# Substitutions in an antibody Fv against a GFA family protein

The target is a GFA family protein from Pseudomonadota, possibly a single domain of it: MERTASCLCGDLRITVDGDPAQVNMCSCTECQRRSGSAFQLGTFFQESQIKAIEGESRIYTRTGGSGNAIDLHFCPTCGVSVYFRPAARPSIVGIHGGCFADPDFPAPNTAGWNKHKHDWVVIPDGTEGFDENPQ

The starting binder is an antibody Fv: VH: EVQLQQSGVELVRAGSSVKMSCKASGYTFTDYFMNWVKQRPGQGLEWIGYNYPGHDIPAYNEKFKGKTTLTVDKSSSTAYMQLRSLTSEDSAVYFCARYTRGKIGSYLDYWGQGTTLTVSS VL: DIQMTQIPSSLSASLGDRVSISCRASQDLFDSVNWYQQKPDGTIKLLIYFTSKLQSGVPSRFSGSGSGTDYSLTISNLEQEDIATYFCQQYDELPLTFGGGTKLEIK

Computed backbone of the complex, before any changes:
């Protein structure tokens, strides 16, 4: 099953085949800032699952909560960050789950950095919570 | 044309430190990670670590984390590697290499010529 | 760390031959394999990335294949300039690791 994530204007798109290996709700303060949200929904795929990347992206590279670099790919036209590549796991691509805009997308199986989670955010049943990074 | 020009041959005594350089040209230095690789005969190639010039924040192979310090000077487009407390095990050729993370693949697409380090006791 | 076992360690072949170099990983790499060539003067260049993609400027007689834990580099129609040592390299996870190398000679 192919899945396509896009930016707001539709210029930057990434298409993957199959299911994510992990779907994580991250409440760390960096993920809150990066997403402009109470948490970041990260979906993680093997690079080999990528079928296409269309459009141009700009890259902003910064250190994540673990100290390792992360390349954030965002649309130069509308500014939406669509996918990211962690330097510590070079074979993995992360896709911001909201960019699929699909209510049937798989639910998170982990929730990381719950110690920074907003009190009103509820972790779904079946999602394993962690005070810091998921194991 | 992308080029990585490394500093010259080093002959140093055990116990001392050495700092070698890798000057980049032909591309935007701050857009790519700079990696360092050690080569000893019989042991092949070993990845030491990288530095991202945009933030000057290195990451190390755990094996080399007390031995090495990786830095950059953005104004001269130059990456540096310092090796400390030298022993004969540090005698090797050291390469810098540009790391490209493409749409697909992550790879060391341009390499310096190597710097030979010989540590005498 | 992911171990990369490369065979053979050395190889002697004739001009025009087809040769293959094998690289086996200690775990599934999901196609995250590169191949490098080191010439006798010590200079290194990228040949193949992501298992089978040919780097710009590399002759098409070089090809890569494989999946899972088993990968290979094939050189067809060997030429004198192909005298070199060849290394596989995984990037599935850090630290990046290399195979032990295969020294190719033309007899």
């Amino acid at each position: 099953m192919e899945r396509t994530a896009s930016c707001l204007c539709g210029d930057l798109r990434i298409t993957v085949d199959g299911d994510p290996a992990q779907v994580n709700m991250c409440s760390c303060t960096e993920c809150q800032r990066r997403s402009g949200s109470a948490f970041q929904l990260g979906t993680f795929f093997q690079e080999s699952q990528i079928k296409a990347i269309e459009g141009e992206s700009r890259i902003y590279t910064r250190t994540g909560g673990s100290g390792n670099a992360i390349d954030l790919h965002f649309c130069p036209t509308c500014g939406v960050s669509v996918y990211f590549r962690p330097a510590a796991r070079p074979s993995i691509v992360g896709i911001h789950g909201g960019c699929f805009a699909d209510p049937d997308f798989p639910a998170p199986n982990t929730a990381g950095w719950n110690k920074h989670k907003h009190d009103w955010v509820v972790i779904p049943d079946g999602t394993e919570g962690f005070d810091e990074n998921p194991q | 044309e992308v080029q990585l020009q490394q500093s010259g041959v080093e002959l140093v005594r055990a116990g001392s430190s050495v700092k070698m350089s890798c000057k980049a040209s032909g591309y935007t230095f701050t857009d790519y990670f700079m990696n360092w690789v050690k080569q000893r005969p019989g042991q092949g190639l070993e990845w030491i670590g990288y530095n991202y010039p945009g933030h000057d924040i290195p990451a190390y192979n755990e094996k080399f984390k007390g031995k090495t310090t990786l830095t950059v000077d953005k104004s001269s487009s130059t990456a540096y590697m310092q090796l400390r407390s030298l022993t004969s095990e540090d005698s090797a050729v050291y390469f810098c290499a540009r790391y490209t993370r493409g749409k697909i693949g992550s790879y060391l697409d341009y390499w310096g010529q190597g710097t030979t380090l010989t540590v005498s006791s | 760390d992911i171990q990369m076992t490369q065979i053979p360690s050395s190889l002697s072949a004739s001009l025009g031959d087809r040769v293959s170099i094998s690289c086996r990983a200690s775990q599934d790499l999901f196609d995250s394999v590169n191949w490098y060539q080191q010439k006798p003067d010590g200079t290194i260049k990228l040949l193949i990335y992501f298992t089978s993609k040919l780097q710009s400027g590399v002759p098409s007689r070089f090809s890569g294949s494989g999946s899972g834990t088993d990968y290979s580099l094939t050189i067809s129609n060997l030429e004198q300039e192909d005298i070199a040592t060849y290394f596989c390299q995984q990037y599935d996870e850090l630290p990046l690791t290399f195979g032990g190398g295969t020294k190719l000679e033309i007899k």

Binder residues are marked HC (heavy chain) or LC (light chain) and numbered sequentially along each chain; unmarked residues belong to the target. All structures and effects on binding are computed, not measured.

The site includes helical Glu47 and Ser48, a strand surface bearing Thr61, Asp71 and Arg85, and a loop from Ala87 to Ser91. CDR-H2 lies near Thr61, CDR-H3 spans Asp71, Arg85 and Glu47, and CDR-L3 follows the loop. The starting design is the first running best.

## HC Y52R, LC S32D

HC Tyr52 rests against Thr61, while LC Ser32 grazes Glu47 and Ser91. The variant is predicted to underperform the running best. HC Arg52 gains a hydrogen bond to Thr61 and a salt bridge to Asp71, but LC Asp32 sits near Glu47. Repulsion between these carboxylates may outweigh the gains.

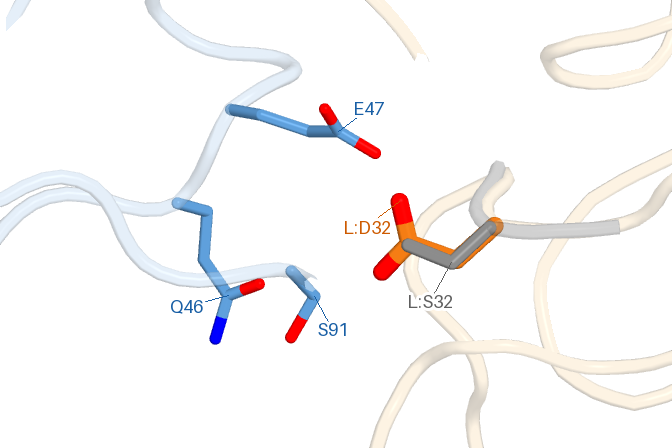
LC S32D beside Gln46, Glu47 and Ser91, with the old side chain gray, the new one orange and target residues blue. Here and below, any dashes link polar atoms that lie close in one sampled model; only those that persist from model to model count as bonds in the text.

## HC S106G, LC E93G

HC Ser106 hydrogen-bonds to Arg85, and LC Glu93 brushes Ala88 and Pro90. The pair is strongly unfavorable for predicted binding. The complex cannot be modelled reliably, so the cause is uncertain, though glycines could loosen both loops.

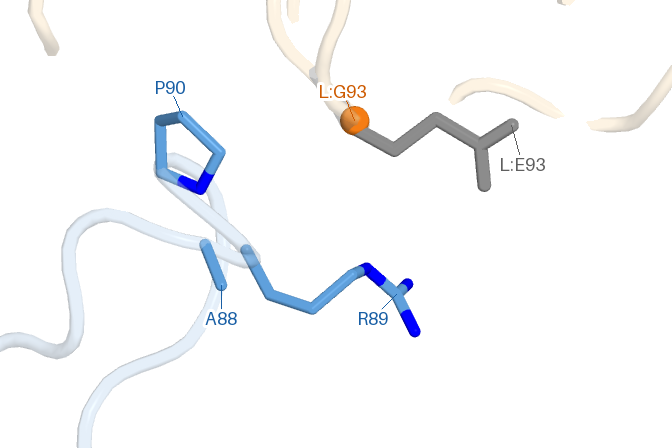
LC E93G with Ala88, Arg89 and Pro90.

## HC G105W, LC D92T

The HC Gly105 backbone hydrogen-bonds to Glu47, and LC Asp92 binds Ser91 through both backbone and side chain. The substitutions appear inconsequential for modelled binding. HC Trp105 loses the Glu47 bond and makes little contact, while LC Thr92 keeps only the backbone bond. New contacts from HC Arg101 and HC Ile104 may compensate.

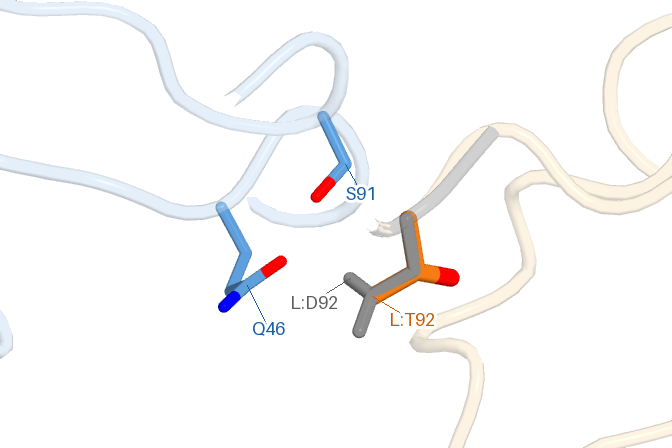
LC D92T near Gln46 and Ser91.

## HC K103R, LC L94Y

HC Lys103 lies against Ile53, and LC Leu94 against Ala88 and Pro90. The variant is expected to perform like the running best. Both replacements keep these contacts and add hydrogen bonds to target backbone, HC Arg103 at Gly55 and LC Tyr94 at Ala87. Losses elsewhere, including the bond from HC His55 to Thr61, may cancel the benefit.

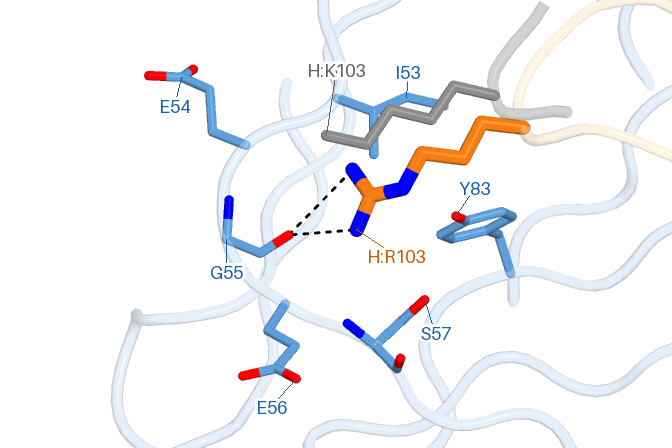
HC K103R among Ile53, Gly55 and Tyr83.

## HC G102D, LC E93P

HC Gly102 makes a backbone hydrogen bond to Arg85; LC Glu93 has only glancing contacts. The pair is neutral for computed binding. HC Asp102 forms no salt bridge with Arg85, and LC Pro93 makes no lasting contact. The backbones of HC Lys103 and HC Gly105 now engage Arg85, probably replacing the lost bond.

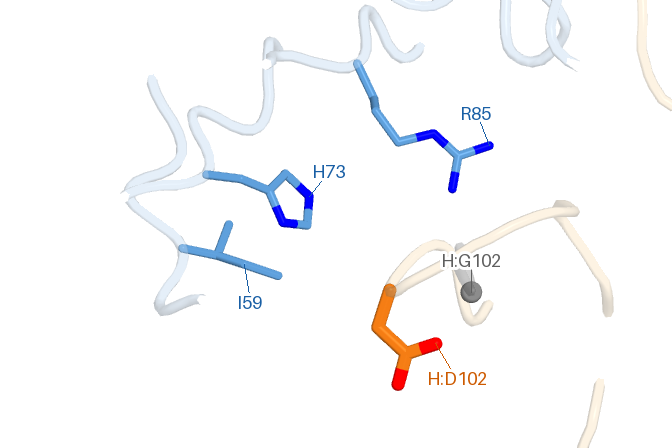
HC G102D with Ile59, His73 and Arg85.

## LC F30L

LC Phe30 leans on Gln46. The substitution appears detrimental to predicted binding. LC Leu30 still touches Gln46, so the contacts offer little explanation, though leucine may cover it less well than a flat ring.

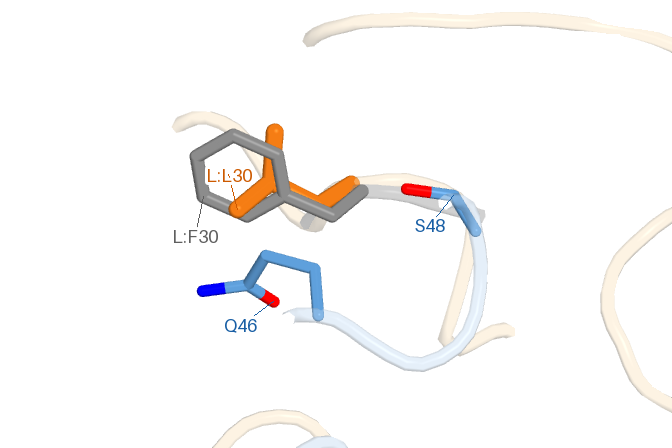
LC F30L beside Gln46 and Ser48.

## HC I104L, LC F30Y

HC Ile104 contacts Glu47 and Ile50, and LC Phe30 contacts Gln46. The variant is predicted to match the running best. Both replacements keep the same partners, as suits an isomeric side chain and a preserved aromatic ring.

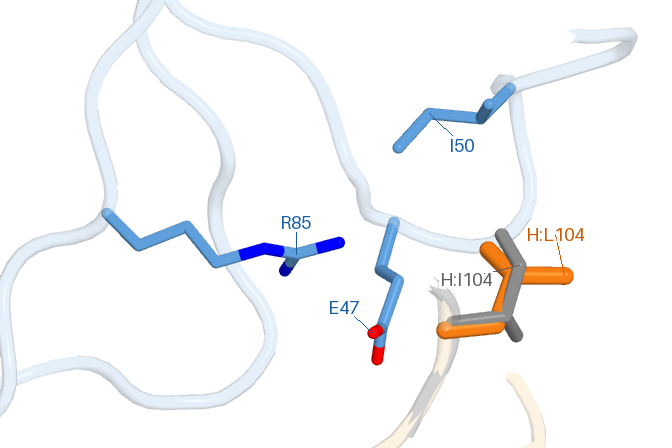
HC I104L with Glu47, Ile50 and Arg85.

## LC D92L

LC Asp92 sits against Ser91, hydrogen-bonding through backbone and side chain. The substitution is favorable for predicted binding and enters the running best. LC Leu92 keeps only the backbone bond, but HC Ser106 gains a bond to the Pro90 backbone and LC Tyr91 settles against Ser91. The carboxylate may have cost more to desolvate than its bond returned.

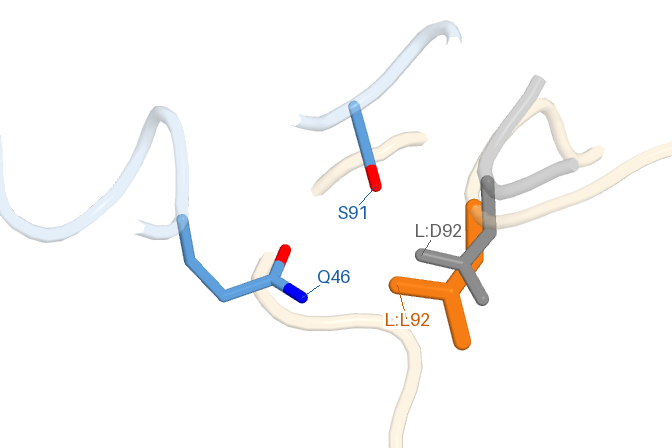
LC D92L near Gln46 and Ser91.

## LC L92A/L94N

LC Leu92 holds Ser91 through its backbone, and LC Leu94 covers Ala88 and Pro90. The pair appears detrimental to modelled binding. LC Ala92 preserves the backbone bond, but LC Asn94 only skims the loop, and HC Ser106 releases Pro90. Lost nonpolar surface at either position could be responsible.

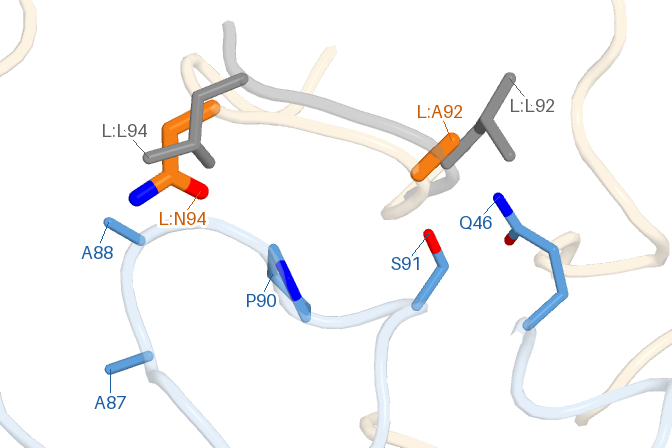
LC L92A/L94N with Ala88, Pro90 and Ser91.

## HC S106T, LC F50H

HC Ser106 hydrogen-bonds to Arg85 and the Pro90 backbone, while LC Phe50 rests on Glu47 and Ser48. The variant is expected to perform like the running best. HC Thr106 keeps both bonds and presses against Pro90; LC His50 keeps its contacts and hydrogen-bonds to Glu47. Retaining a hydroxyl and a ring probably explains the tolerance.

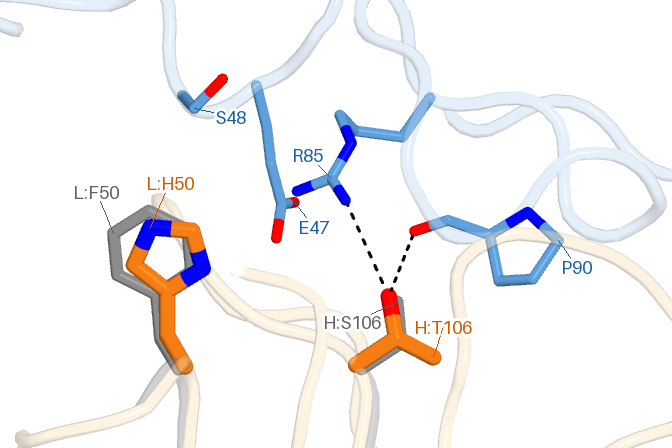
HC S106T and LC F50H with Glu47, Ser48, Arg85 and Pro90.

## HC I104R, LC L92D

HC Ile104 touches Ile50, and the LC Leu92 backbone binds Ser91. The pair is unfavorable for computed binding. HC Arg104 reaches Glu47 and the Ile50 backbone, and LC Asp92 gains a salt bridge to Arg89. Yet HC Ser106 loses its Pro90 bond, and restoring aspartate plausibly undoes the earlier gain.

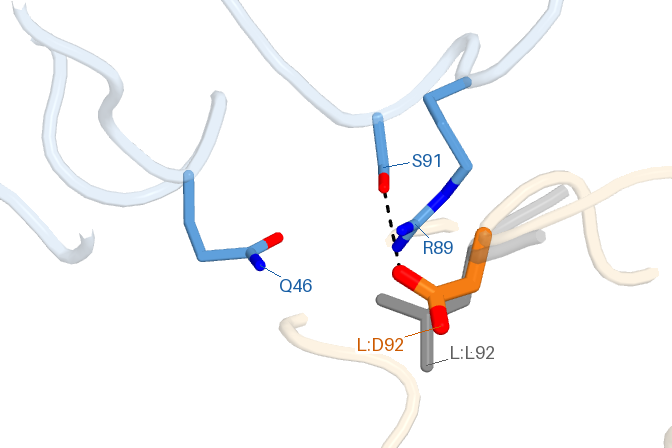
LC L92D with Gln46, Arg89 and Ser91.

## HC Y50A, LC Y91R

HC Tyr50 just reaches Ala87 and Ala88, whereas LC Tyr91 hydrogen-bonds to Glu47 and lies against Pro90 and Ser91. The substitutions appear inconsequential for predicted binding. HC Ala50 makes no stable contact. LC Arg91 forms a salt bridge with Glu47 but approaches Arg85, which loses bonds to HC Gly102 and HC Ser106. Attraction and repulsion may roughly cancel.

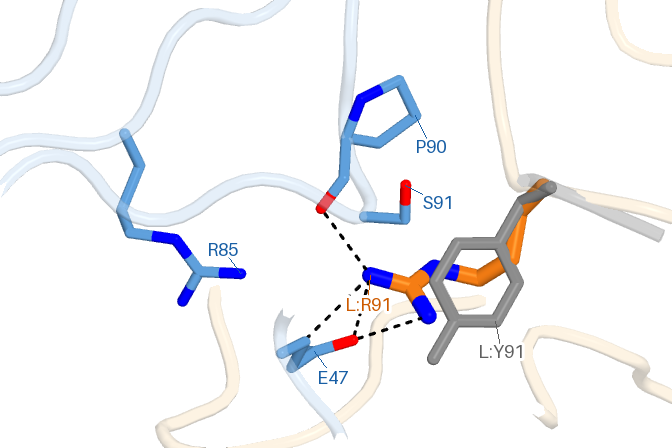
LC Y91R among Glu47, Arg85, Pro90 and Ser91.

## HC R101M/Y107K

HC Arg101 forms a salt bridge with Asp71 and touches Ala87; HC Tyr107 has no persistent target contact. The variant is predicted to outperform the running best and replaces it. HC Met101 lies across Asp71, Arg85 and Ala87, with a backbone bond to Arg85. A flexible, uncharged chain may suit this mixed-charge surface. HC Lys107 stays off the target, but an indirect contribution cannot be excluded.

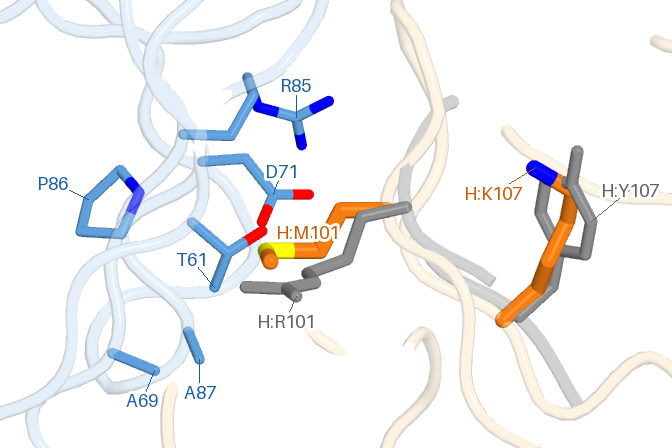
HC R101M/Y107K with Asp71, Arg85 and Ala87.

## HC P58T/Y99F

HC Pro58 grazes Ser66, and HC Tyr99 grazes Ala87 and Pro90. The pair is favorable for modelled binding and is carried forward. HC Phe99 now rests on Pro90, and although HC Thr58 scarcely meets Gly67, HC Tyr50 gains hydrogen bonds to Asn68 and the Ala69 backbone. Closer ring packing, a reseated CDR-H2 or both could explain the gain.

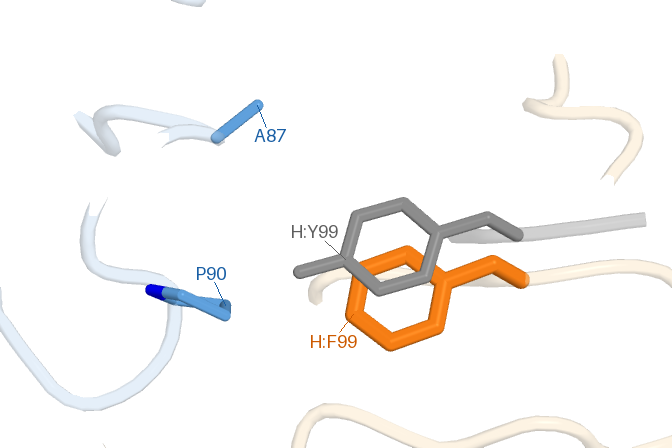
HC Y99F beside Ala87 and Pro90.

## HC Y50R, LC F30R

HC Tyr50 engages Asn68, Ala69 and Ala87, and LC Phe30 lies on Gln46. The pair appears strongly detrimental to predicted binding. LC Arg30 still touches Gln46, but HC Arg50 retains only Ala87, and HC Tyr52 loses Asp71. Disruption of the CDR-H2 network is a likely cause, although both substitutions may contribute.

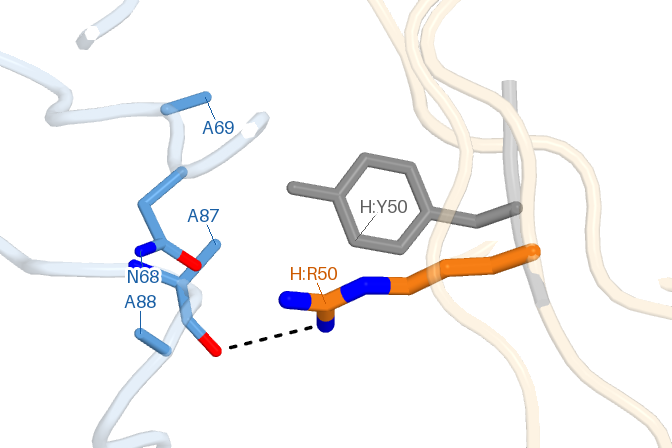
HC Y50R with Asn68, Ala69, Ala87 and Ala88.

## HC S106F

HC Ser106 sits against Pro90 and hydrogen-bonds to its backbone. The variant is expected to underperform the running best. HC Phe106 touches Pro90 but cannot make the bond, and HC Phe99 and HC Met101 both lose contact with that proline. The ring probably crowds them out.

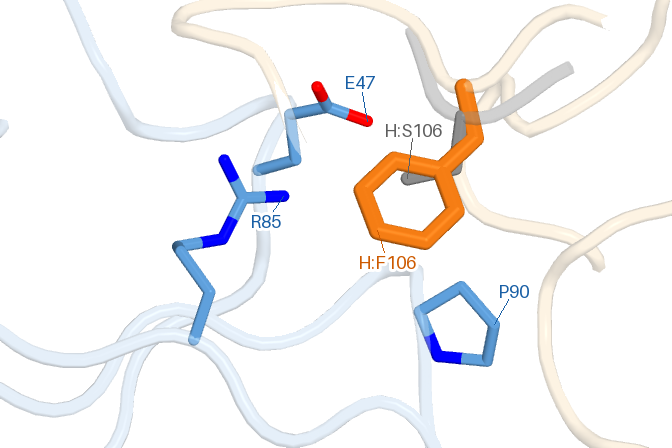
HC S106F with Glu47, Arg85 and Pro90.

## LC F30I/L92F

LC Phe30 contacts Gln46, and the LC Leu92 backbone binds Ser91. The pair is neutral for computed binding. Both contacts persist, suggesting that LC position 92 accepts other large nonpolar residues and that, in this combination, LC position 30 needs no ring.

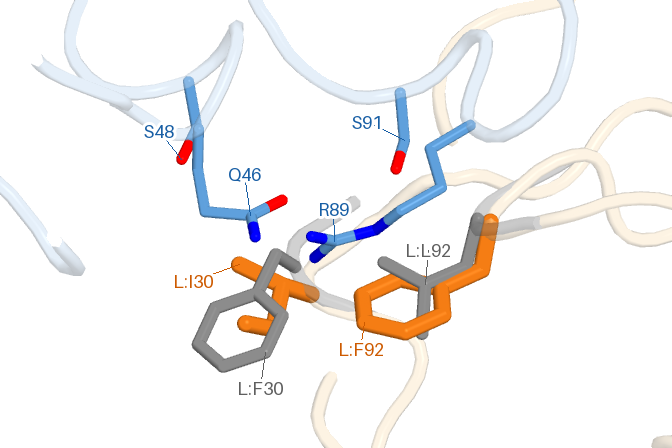
LC F30I/L92F with Gln46, Ser48, Arg89 and Ser91.

## The design carrying HC P58T/Y99F/R101M/Y107K and LC D92L

The best design overall is predicted to bind far better than the start, with a confidently modelled interface: VH: EVQLQQSGVELVRAGSSVKMSCKASGYTFTDYFMNWVKQRPGQGLEWIGYNYPGHDITAYNEKFKGKTTLTVDKSSSTAYMQLRSLTSEDSAVYFCARFTMGKIGSKLDYWGQGTTLTVSS VL: DIQMTQIPSSLSASLGDRVSISCRASQDLFDSVNWYQQKPDGTIKLLIYFTSKLQSGVPSRFSGSGSGTDYSLTISNLEQEDIATYFCQQYLELPLTFGGGTKLEIK

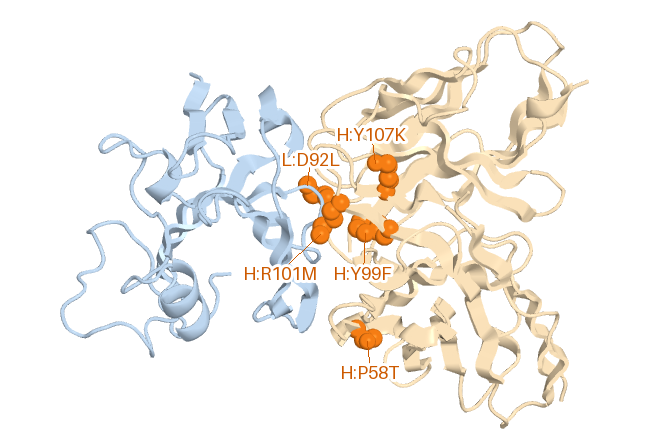
The final complex, with the target pale blue, the binder pale orange and side chains that differ from the start as orange spheres.

## What the target wants from a binder

The predictions favor nonpolar cover for the stretch from Arg85 to Pro90, supplied by HC Phe33, HC Phe99, HC Met101 and LC Leu94. Beside Pro90, they favor a small hydroxyl side chain, serine or threonine, at HC position 106. At LC position 92 they favor leucine or a similarly large nonpolar residue, with the backbone holding Ser91.

On the strand surface, HC Tyr50, HC Tyr52 and HC His55 combine ring packing with hydrogen bonds to Asn68, Asp71 and Thr61, while the CDR-H3 backbone holds Arg85. Around the helix, LC Tyr91 bonds to Glu47, a ring at LC position 50 covers Glu47 and Ser48, and an aliphatic HC residue 104 meets Ile50. Phenylalanine or tyrosine is the best-supported choice at LC position 30.

The predictions discourage bulk at HC position 106, and leucine at LC position 30 or aspartate at LC position 92. Paired substitutions also argue against an acid near Glu47, glycines at both HC 106 and LC 93, and arginines at both HC 50 and LC 30. No variant that adds a salt bridge improves predicted binding, so close packing and well-placed neutral hydrogen bonds are the better guide here.